Side-chain substitutions in an antibody Fv against a Ferritin/DPS domain-containing protein

The target is a Ferritin/DPS domain-containing protein: MLEQKLEEILEWLLILSLATKENHWNLRGKEFFYLHEKLDEFHEDITEYADTVAERARAREMYLAPKVSYEFSGESVSYLQVVSGIKSSLESLTMVLSGAIFNITDDLATQDVLIEIKRGVDKWLWMFTESAR

The starting Fv, numbered sequentially along its heavy (H:) and light (L:) chains, is: VH: QVQLVQSGAEVKKPGASVKVSCKAFGYIFTSYSIHWVRQAPGQGLEWVGWIHPFLGRTNYAQKFQGRVTMTRDTSISTAYMELSRLRSDDTAVYYCARLARREFRLDIWGQGTMVTVSS VL: DIQMTQSPSSVSASVGDRVTIACRASESIGNYLNWYQQRPGKAPQLLIYAASNLASGVPSRFSGSGSGTDFTLTINSLQPEDFATYYCQQSSDTPFTFGGGTKLEIK

Predicted structure:
């Protein structure tokens, strides 16, 4: 069902935005300068994607009720922990986006919105994949 | 060496709960999903659900919705599966397995945990 | 949910034989089809992934083929260690689903 798919995507984006911000705060190590800034750029994009999904749902007169649960670790994180974790999260998210896009056949506008988000997600996945090498 | 090591066998009565652990060694725990698969005696494999250790997100097969909870503790690289309101047909070996990031295959399996539910 | 139908449910064969096991999906899964081998009392082990790729350490006598809905596992020149149960599994969509298994027994 379209509503459930949009909720799932919104859940991924919201939880990932929280994890990204925590890692932005708690990152330590010699790669700090670029990753600290890159995490903020990533967070801005993820937050924009979340807003886009929620507002598209409202345009369709749906009220999404994502189930967001995230436990902050309160621990410092290393470069490799961060880039590997975000890479893994984006791999899952791009798969969810692909499934939703293929299953939405009667709402081209929603499909187009998800395709735009998937292009952004795939670009970040490439960036984090290269960073995890 | 990359491996998953599970907690030991459990015997439970109907109505009880069981919590099985799965500790990861030799890789970055938060980089891979952990999937749970069970196998009743003499039967095939049945997927229970997964947890994404970095984010803590979960997904459960509909059959187990409301009875299963999957959690993890990233500080000790350990995933958990808790199954509540146990019935005799929950008797099975419960496996944890790691999902490889490319081509989505379960490439590393734990040794299994036998859970026996009997009155 | 994607249903996986595996046949036969059991096979009796001799060392040196060629065995073919079939697996059918209820809808197209592309090449997201894995095969696992399970020896008695042991956990499953990955044998083949993405329909046709051998997992690390798997002998070349094993091969997989197919795409879409119809898949096969072939074992050429059976060895004593190949007597086990084999499962296909789709990884195209959750819930991941398994075939019913094929028990390969010594004749």
């Amino acid at each position: 069902m379209l509503e459930q798919k949009l909720e799932e995507i919104l859940e991924w984006l919201l939880i990932l935005s929280l994890a990204t911000k925590e890692n932005h705060w708690n990152l330590r190590g010699k790669e700090f300068f670029y990753l600290h800034e890159k995490l903020d750029e990533f967070h801005e994009d993820i937050t924009e994607y979340a807003d886009t999904v929620a507002e598209r749902a409202r345009a369709r007169e749906m009220y999404l009720a994502p189930k967001v649960s995230y436990e902050f670790s309160g621990e410092s994180v290393s470069y490799l922990q961060v880039v590997s974790g975000i890479k893994s999260s984006l791999e899952s998210l791009t798969m969810v986006l692909s499934g939703a896009i293929f299953n939405i056949t009667d709402d081209l506008a929603t499909q187009d919105v998800l395709i735009e988000i998937k292009r952004g997600v795939d670009k970040w996945l490439w960036m984090f994949t290269e960073s995890a090498r | 060496q990359v491996q998953l090591v599970q907690s030991g066998a459990e015997v439970k009565k109907p109505g009880a709960s069981v919590k099985v652990s799965c500790k990861a060694f030799g890789y970055i725990f938060t980089s891979y999903s952990i999937h749970w698969v069970r196998q009743a005696p003499g039967q095939g494999l049945e997927w229970v659900g997964w947890i994404h250790p970095f984010l803590g997100r979960t997904n459960y097969a509909q059959k187990f919705q409301g009875r299963v909870t999957m959690t993890r503790d990233t500080s000790i690289s350990t995933a958990y599966m808790e199954l509540s309101r146990l019935r005799s047909d929950d008797t099975a070996v419960y496996y944890c397995a790691r999902l490889a990031r490319r081509e989505f295959r379960l490439d590393i399996w734990g040794q299994g945990t036998m859970v026996t539910v009997s009155s | 949910d994607i249903q996986m139908t595996q046949s036969p449910s059991s096979v009796s064969a001799s060392v040196g034989d060629r065995v073919t096991i079939a697996c059918r999906a209820s809808e197209s899964i592309g090449n997201y089809l894995n095969w696992y081998q399970q020896r008695p009392g042991k956990a499953p082990q990955l044998l083949i992934y993405a329909a046709s790729n051998l997992a690390s350490g798997v002998p070349s006598r094993f091969s997989g083929s197919g795409s879409g809905t119809d898949f096969t596992l072939t074992i050429n020149s059976l060895q004593p260690e190949d007597f086990a149960t084999y499962y296909c599994q789709q990884s195209s969509d959750t819930p991941f689903t398994f075939g019913g298994g094929t028990k390969l027994e010594i004749k």

All structures and effects here come from computational prediction, and none is measured in an experiment.

1. With tyrosine in place of H:Leu55, in CDR-H2, the candidate ranks lower than its parent, the starting Fv. A branched aliphatic side chain becomes a larger ring bearing a hydroxyl. Neither Fv is placed reliably on the target, so no contact explains the drop.

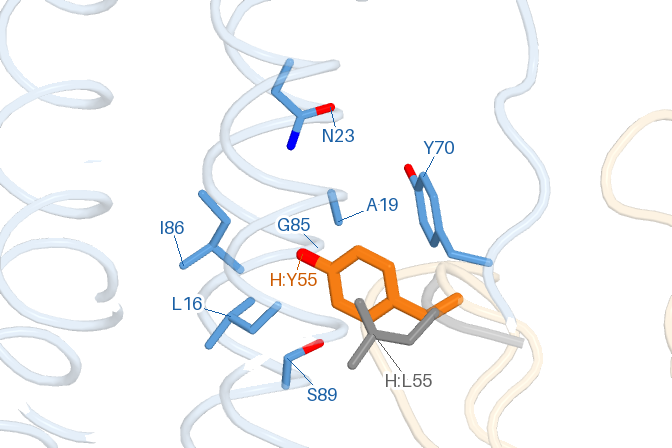
Tyrosine (new side chain, orange) in place of H:Leu55 (old, gray), with target residues including Leu16, Ala19 and Ser89 in blue. The close-ups each come from a single predicted structure, whose polar contacts are dashed; only those that persist from model to model count as bonds in the text.

2. Tyrosine in place of H:Thr30, in CDR-H1, is predicted to be deleterious. The substitution keeps a hydroxyl but holds it much farther from the backbone. The binding geometry is uncertain before and after, and the parent keeps its threonine.

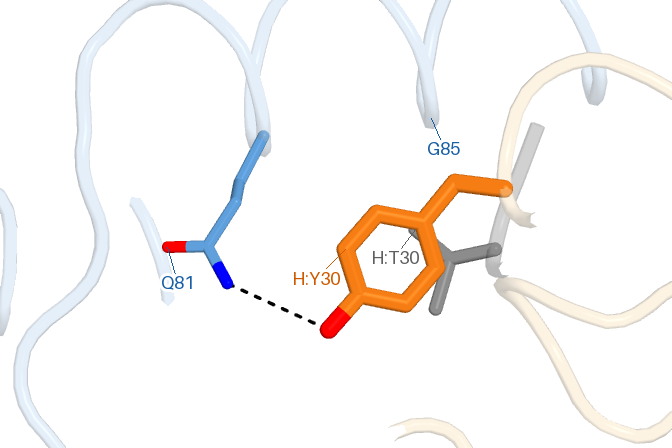
Tyrosine in place of H:Thr30, with target Gln81 and Gly85.

3. This candidate has threonine in place of H:His52 and methionine in place of H:Leu55, both in CDR-H2. The predicted effect is negative. One position gets smaller and the other more flexible, but there are no dependable contacts to compare, and the two effects cannot be separated.

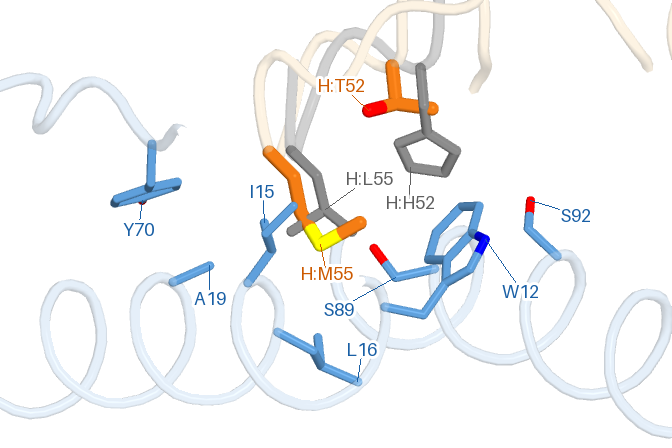
Threonine in place of H:His52 and methionine in place of H:Leu55, with target Trp12, Ile15, Leu16 and Ser89.

4. Putting tyrosine in place of H:Ser31, in CDR-H1, is predicted to destabilize the complex. An aromatic ring offers more surface to bury than serine does, provided it finds a matching patch. Here the Fv still has no well-defined position on the target.

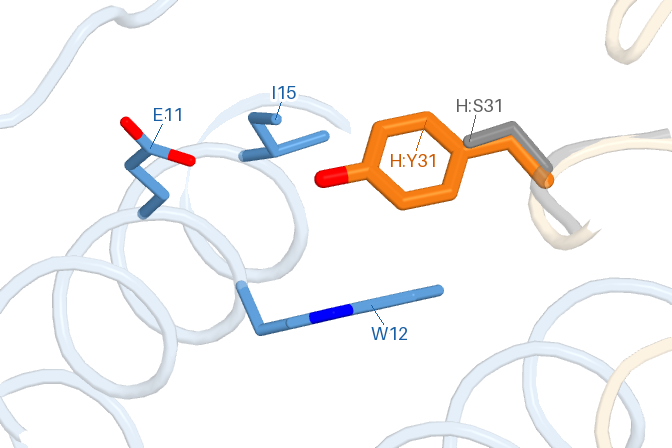
Tyrosine in place of H:Ser31, with the parent overlaid on the candidate's pose and target Glu11, Trp12 and Ile15 drawn.

5. Lysine in place of H:Leu55 ranks lower than the parent. This puts a positive charge, generally costly to bury, at a hydrophobic position in CDR-H2. Without a trustworthy model of either complex, that explanation is conjecture.

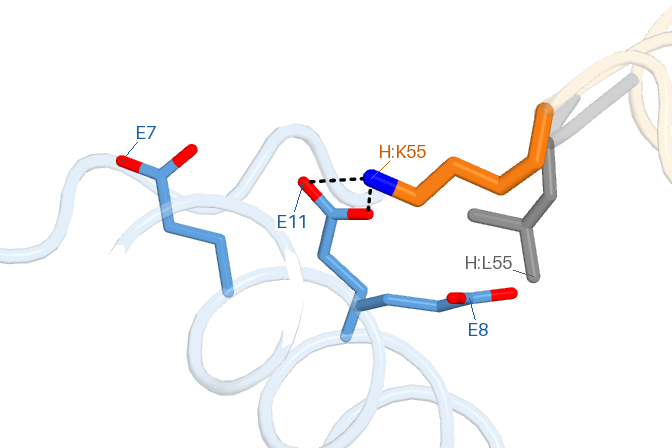
Lysine in place of H:Leu55, with the parent overlaid on the candidate's pose and target Glu7, Glu8 and Glu11 drawn.

6. For tyrosine in place of H:Phe54, in CDR-H2, the predicted effect is negative. The only addition is a hydroxyl, which makes the side chain longer and its tip polar. The interface remains unresolved and offers no reason for the loss.

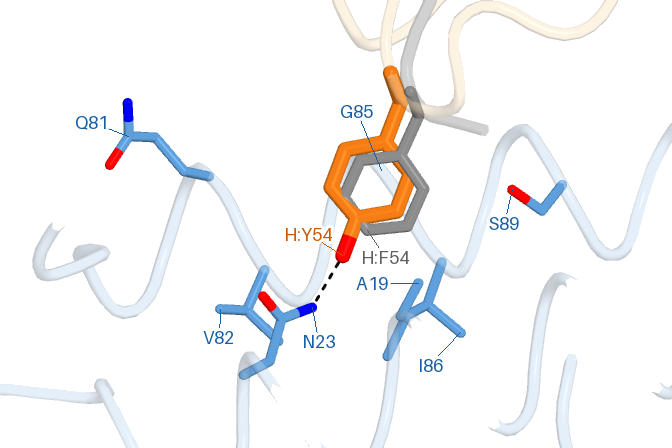
Tyrosine in place of H:Phe54, with target Ala19, Asn23, Gly85 and Ile86.

7. Isoleucine in place of H:Leu55, together with leucine in place of H:Arg57, is predicted to be deleterious. The first substitution moves a branch point in CDR-H2, and the second removes a positive charge. The placement is again uncertain, and neither can be blamed alone.

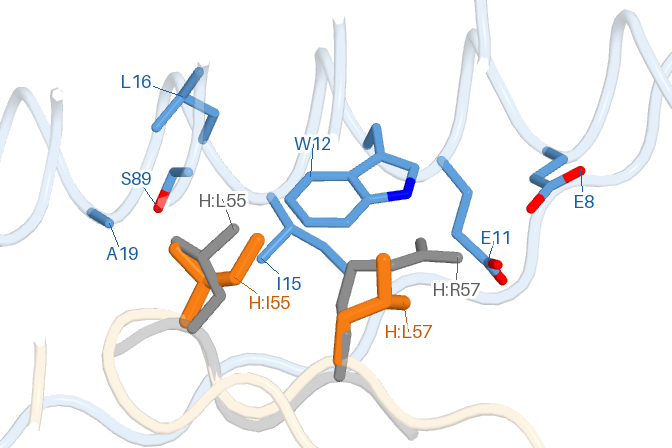
Isoleucine in place of H:Leu55 and leucine in place of H:Arg57, with target Glu11, Trp12, Ile15 and Leu16.

8. A candidate with tyrosine in place of H:Ser31 and valine in place of H:His52 ranks lower, so the starting Fv remains the parent. The tyrosine is already unfavorable by itself in candidate 4. With no reliable contacts, the result says little about losing histidine's polar ring.

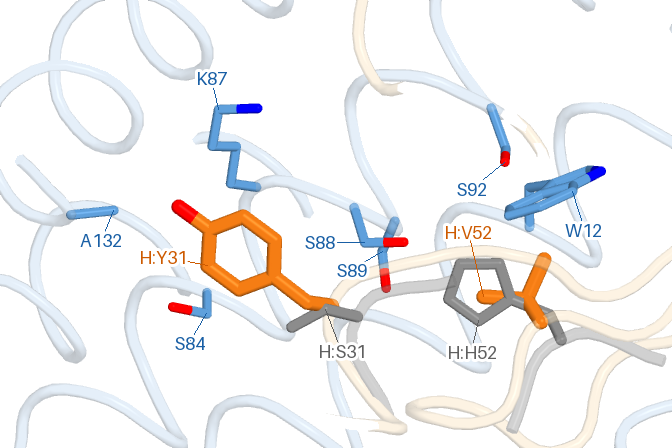
Tyrosine in place of H:Ser31 and valine in place of H:His52, with target Trp12, Lys87, Ser88 and Ser92.

9. Tyrosine in place of H:Arg101, in CDR-H3, is predicted to stabilize the complex greatly, and this candidate becomes the parent. The Fv, previously without a settled position, now docks with confidence, and H:Tyr101 lies against target Glu91, Thr94 and Leu125. Arginine might seem the natural partner for a glutamate. The result suggests that this patch prefers a broad, rigid ring that can cover the leucine and the nonpolar parts of its neighbors.

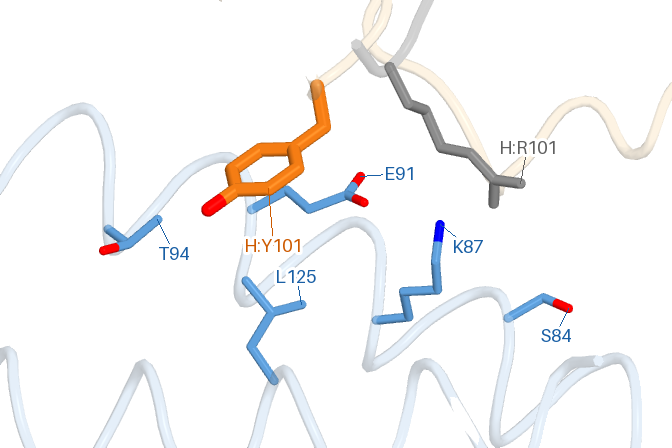
Tyrosine in place of H:Arg101, with target Glu91, Thr94 and Leu125.

10. Valine in place of H:Ile28, in CDR-H1, is predicted to be neutral, and the parent is retained. Isoleucine touches target Leu80 and Ser84, whereas valine, one carbon shorter, makes no consistent contact. These interactions therefore appear to contribute little.

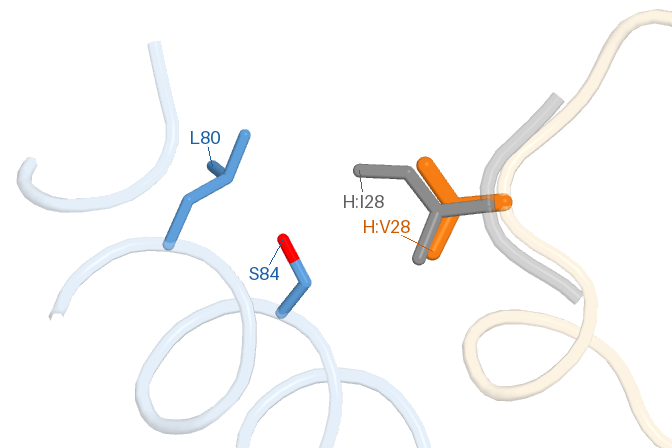
Valine in place of H:Ile28, with target Leu80 and Ser84.

11. With arginine in place of H:Phe54, the predicted effect is strongly negative. The parent's phenyl ring rests on target Gly85 and Ile86, while the candidate loses its defined binding mode. Glycine leaves a helix surface open for a ring to approach, and a charged group probably fits that spot poorly.

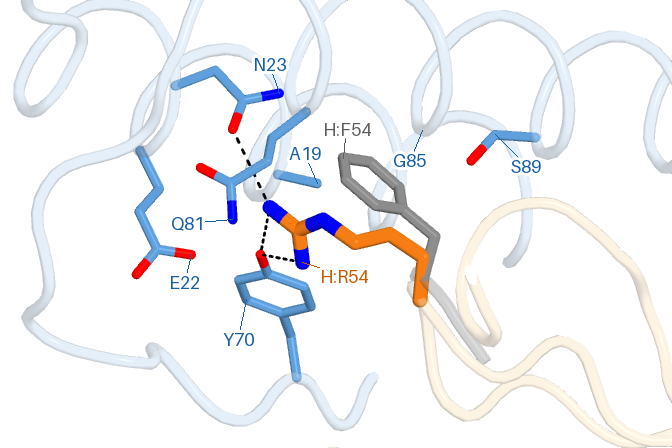
Arginine in place of H:Phe54, with target Ala19, Asn23, Gly85 and Ser89.

12. Combining glutamate in place of H:Leu55 with arginine in place of H:Tyr101 gives a candidate that ranks far lower. In the parent, the leucine nestles among target Trp12, Ile15, Leu16 and Ser89, and the tyrosine covers Glu91, Thr94 and Leu125. The candidate can no longer be positioned reliably. A carboxylate is likely unwelcome in the leucine's mostly hydrophobic site, but undoing the substitution of candidate 9 could alone explain the fall.

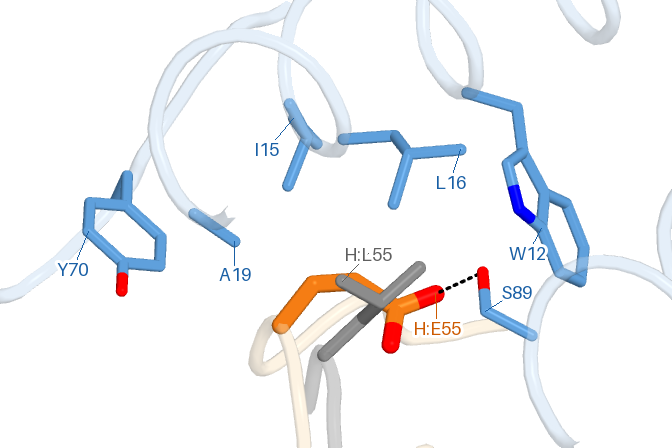
Glutamate in place of H:Leu55, with target Trp12, Ile15, Leu16 and Ser89.

13. Isoleucine in place of H:Thr30 is predicted to be beneficial and is carried forward. Threonine only grazes target Ser84, Gly85 and Ser88, whereas isoleucine packs against Gln81 and hydrogen-bonds to Ser88 through its own backbone. In exchange, H:Ile28 loses contact with target Ser84, and H:Ser31 loses its backbone bond to target Ser88. A modest gain in nonpolar bulk seems to seat the loop better. The much larger tyrosine of candidate 2 does not help, though it has a different parent.

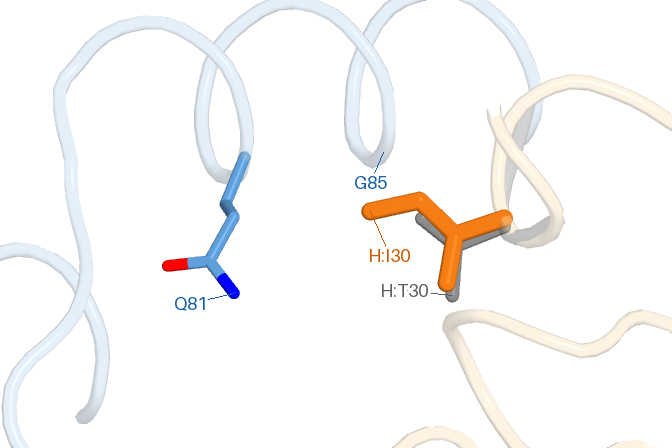
Isoleucine in place of H:Thr30, with target Gln81 and Gly85.

14. Lysine in place of H:His52 and histidine in place of H:Phe54 are together predicted to destabilize the complex severely. The parent's H:His52 contacts target Trp12 and hydrogen-bonds to the Ser88 side chain and the backbone of Ser88 and Ser89, while H:Phe54 covers target Gly85 and Ile86. No dependable interface remains in the candidate. A buried charge, a smaller and more polar ring, or both may be responsible.

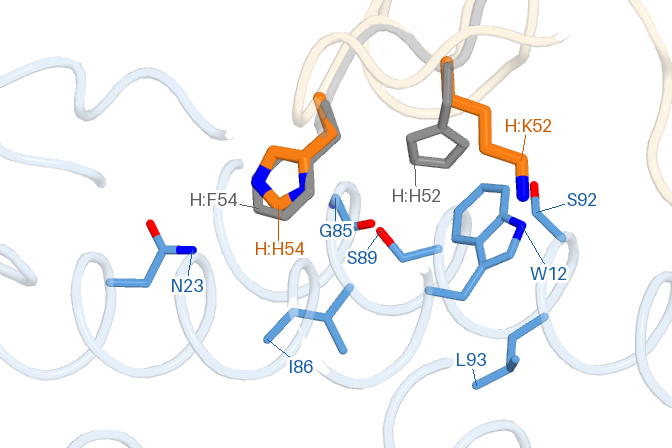
Lysine in place of H:His52 and histidine in place of H:Phe54, overlaid on the parent's pose, with target Trp12, Gly85, Ile86 and Ser89.

15. For leucine in place of L:Ser92, in CDR-L3, the predicted effect is positive, making this candidate the parent. Serine has no persistent contact with the target, but leucine reaches target Phe102. Covering that aromatic ring with a hydrophobic side chain plausibly accounts for the gain.

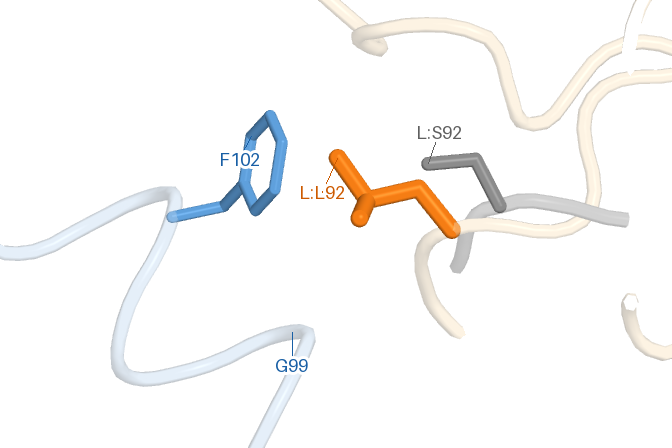
Leucine in place of L:Ser92, with target Gly99 and Phe102.

16. With asparagine in place of H:His52 and serine in place of L:Thr94, in CDR-L3, the candidate ranks higher, and both substitutions are kept. Asparagine retains histidine's contact with target Trp12 and its hydrogen bonds to Ser88, gives up Ser89, and adds a bond to Ser92. Nearby, H:Ser31 gains hydrogen bonds to target Lys87, and H:Ser33 bonds to target Ser92. Neither L:Thr94 nor L:Ser94 makes lasting contact. The compact amide is thus the likelier contributor, although no candidate isolates it.

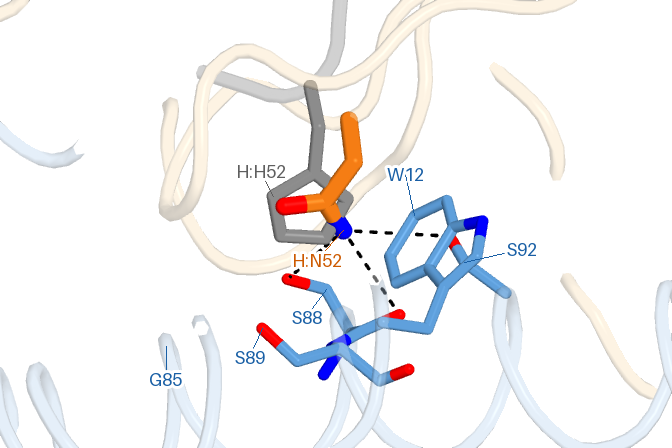
Asparagine in place of H:His52, with target Trp12, Ser88, Ser89 and Ser92.

Candidate 16 is the best overall and ranks far higher than the starting Fv, with a confidently predicted interface. It carries H:Ile30, H:Asn52, H:Tyr101, L:Leu92 and L:Ser94.

Its sequence is: VH: QVQLVQSGAEVKKPGASVKVSCKAFGYIFISYSIHWVRQAPGQGLEWVGWINPFLGRTNYAQKFQGRVTMTRDTSISTAYMELSRLRSDDTAVYYCARLAYREFRLDIWGQGTMVTVSS VL: DIQMTQSPSSVSASVGDRVTIACRASESIGNYLNWYQQRPGKAPQLLIYAASNLASGVPSRFSGSGSGTDFTLTINSLQPEDFATYYCQQSLDSPFTFGGGTKLEIK

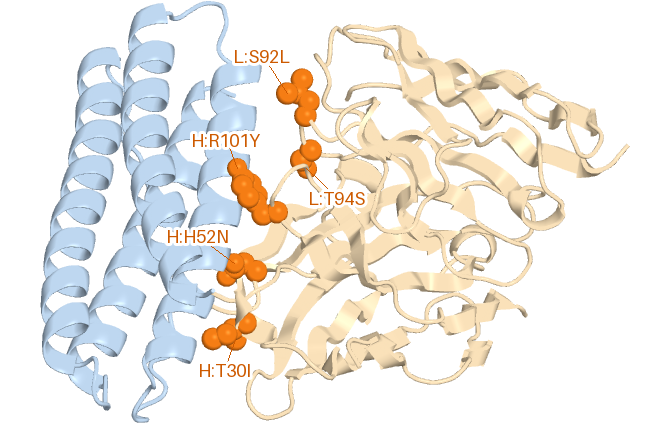
The whole final complex, with the target pale blue, the Fv pale orange and side chains that differ from the start as orange spheres.

On this helical surface, the predictions favor nonpolar packing arranged around a cluster of hydrogen bonds. The strongest evidence is for H:Tyr101, whose ring covers target Glu91, Thr94, Met95 and Leu125. Single substitutions also support branched hydrophobic side chains: H:Ile30 against target Gln81, Ser84 and Gly85, and L:Leu92 against target Phe102.

In CDR-H2, the predictions favor keeping the plain aromatic ring of H:Phe54 over target Gly85, and the aliphatic H:Leu55 against target Trp12, Ile15 and Leu16. Target Lys87, Ser88 and Ser92 appear to suit small, neutral hydrogen-bonding partners, here H:Ser31, H:Ser33 and H:Asn52.

Other modelled contacts are not tested individually. H:Trp50 lies against target Trp12, and H:Arg57 forms a salt bridge with target Glu11. H:Leu99, H:Phe104 and L:Phe96 gather around target Met95, while L:Ile2 and L:Asp93 border target Phe102, the aspartate also bonding to target Asn103.

The predictions argue against arginine in place of H:Phe54 or H:Tyr101, and against a charge in place of H:Leu55. Nor do they reward aromatic bulk everywhere: in the starting Fv, tyrosine ranks lower in place of H:Thr30, H:Ser31, H:Phe54 and H:Leu55. Among the positions tried, it is favored only in CDR-H3, facing target Glu91, Thr94 and Leu125.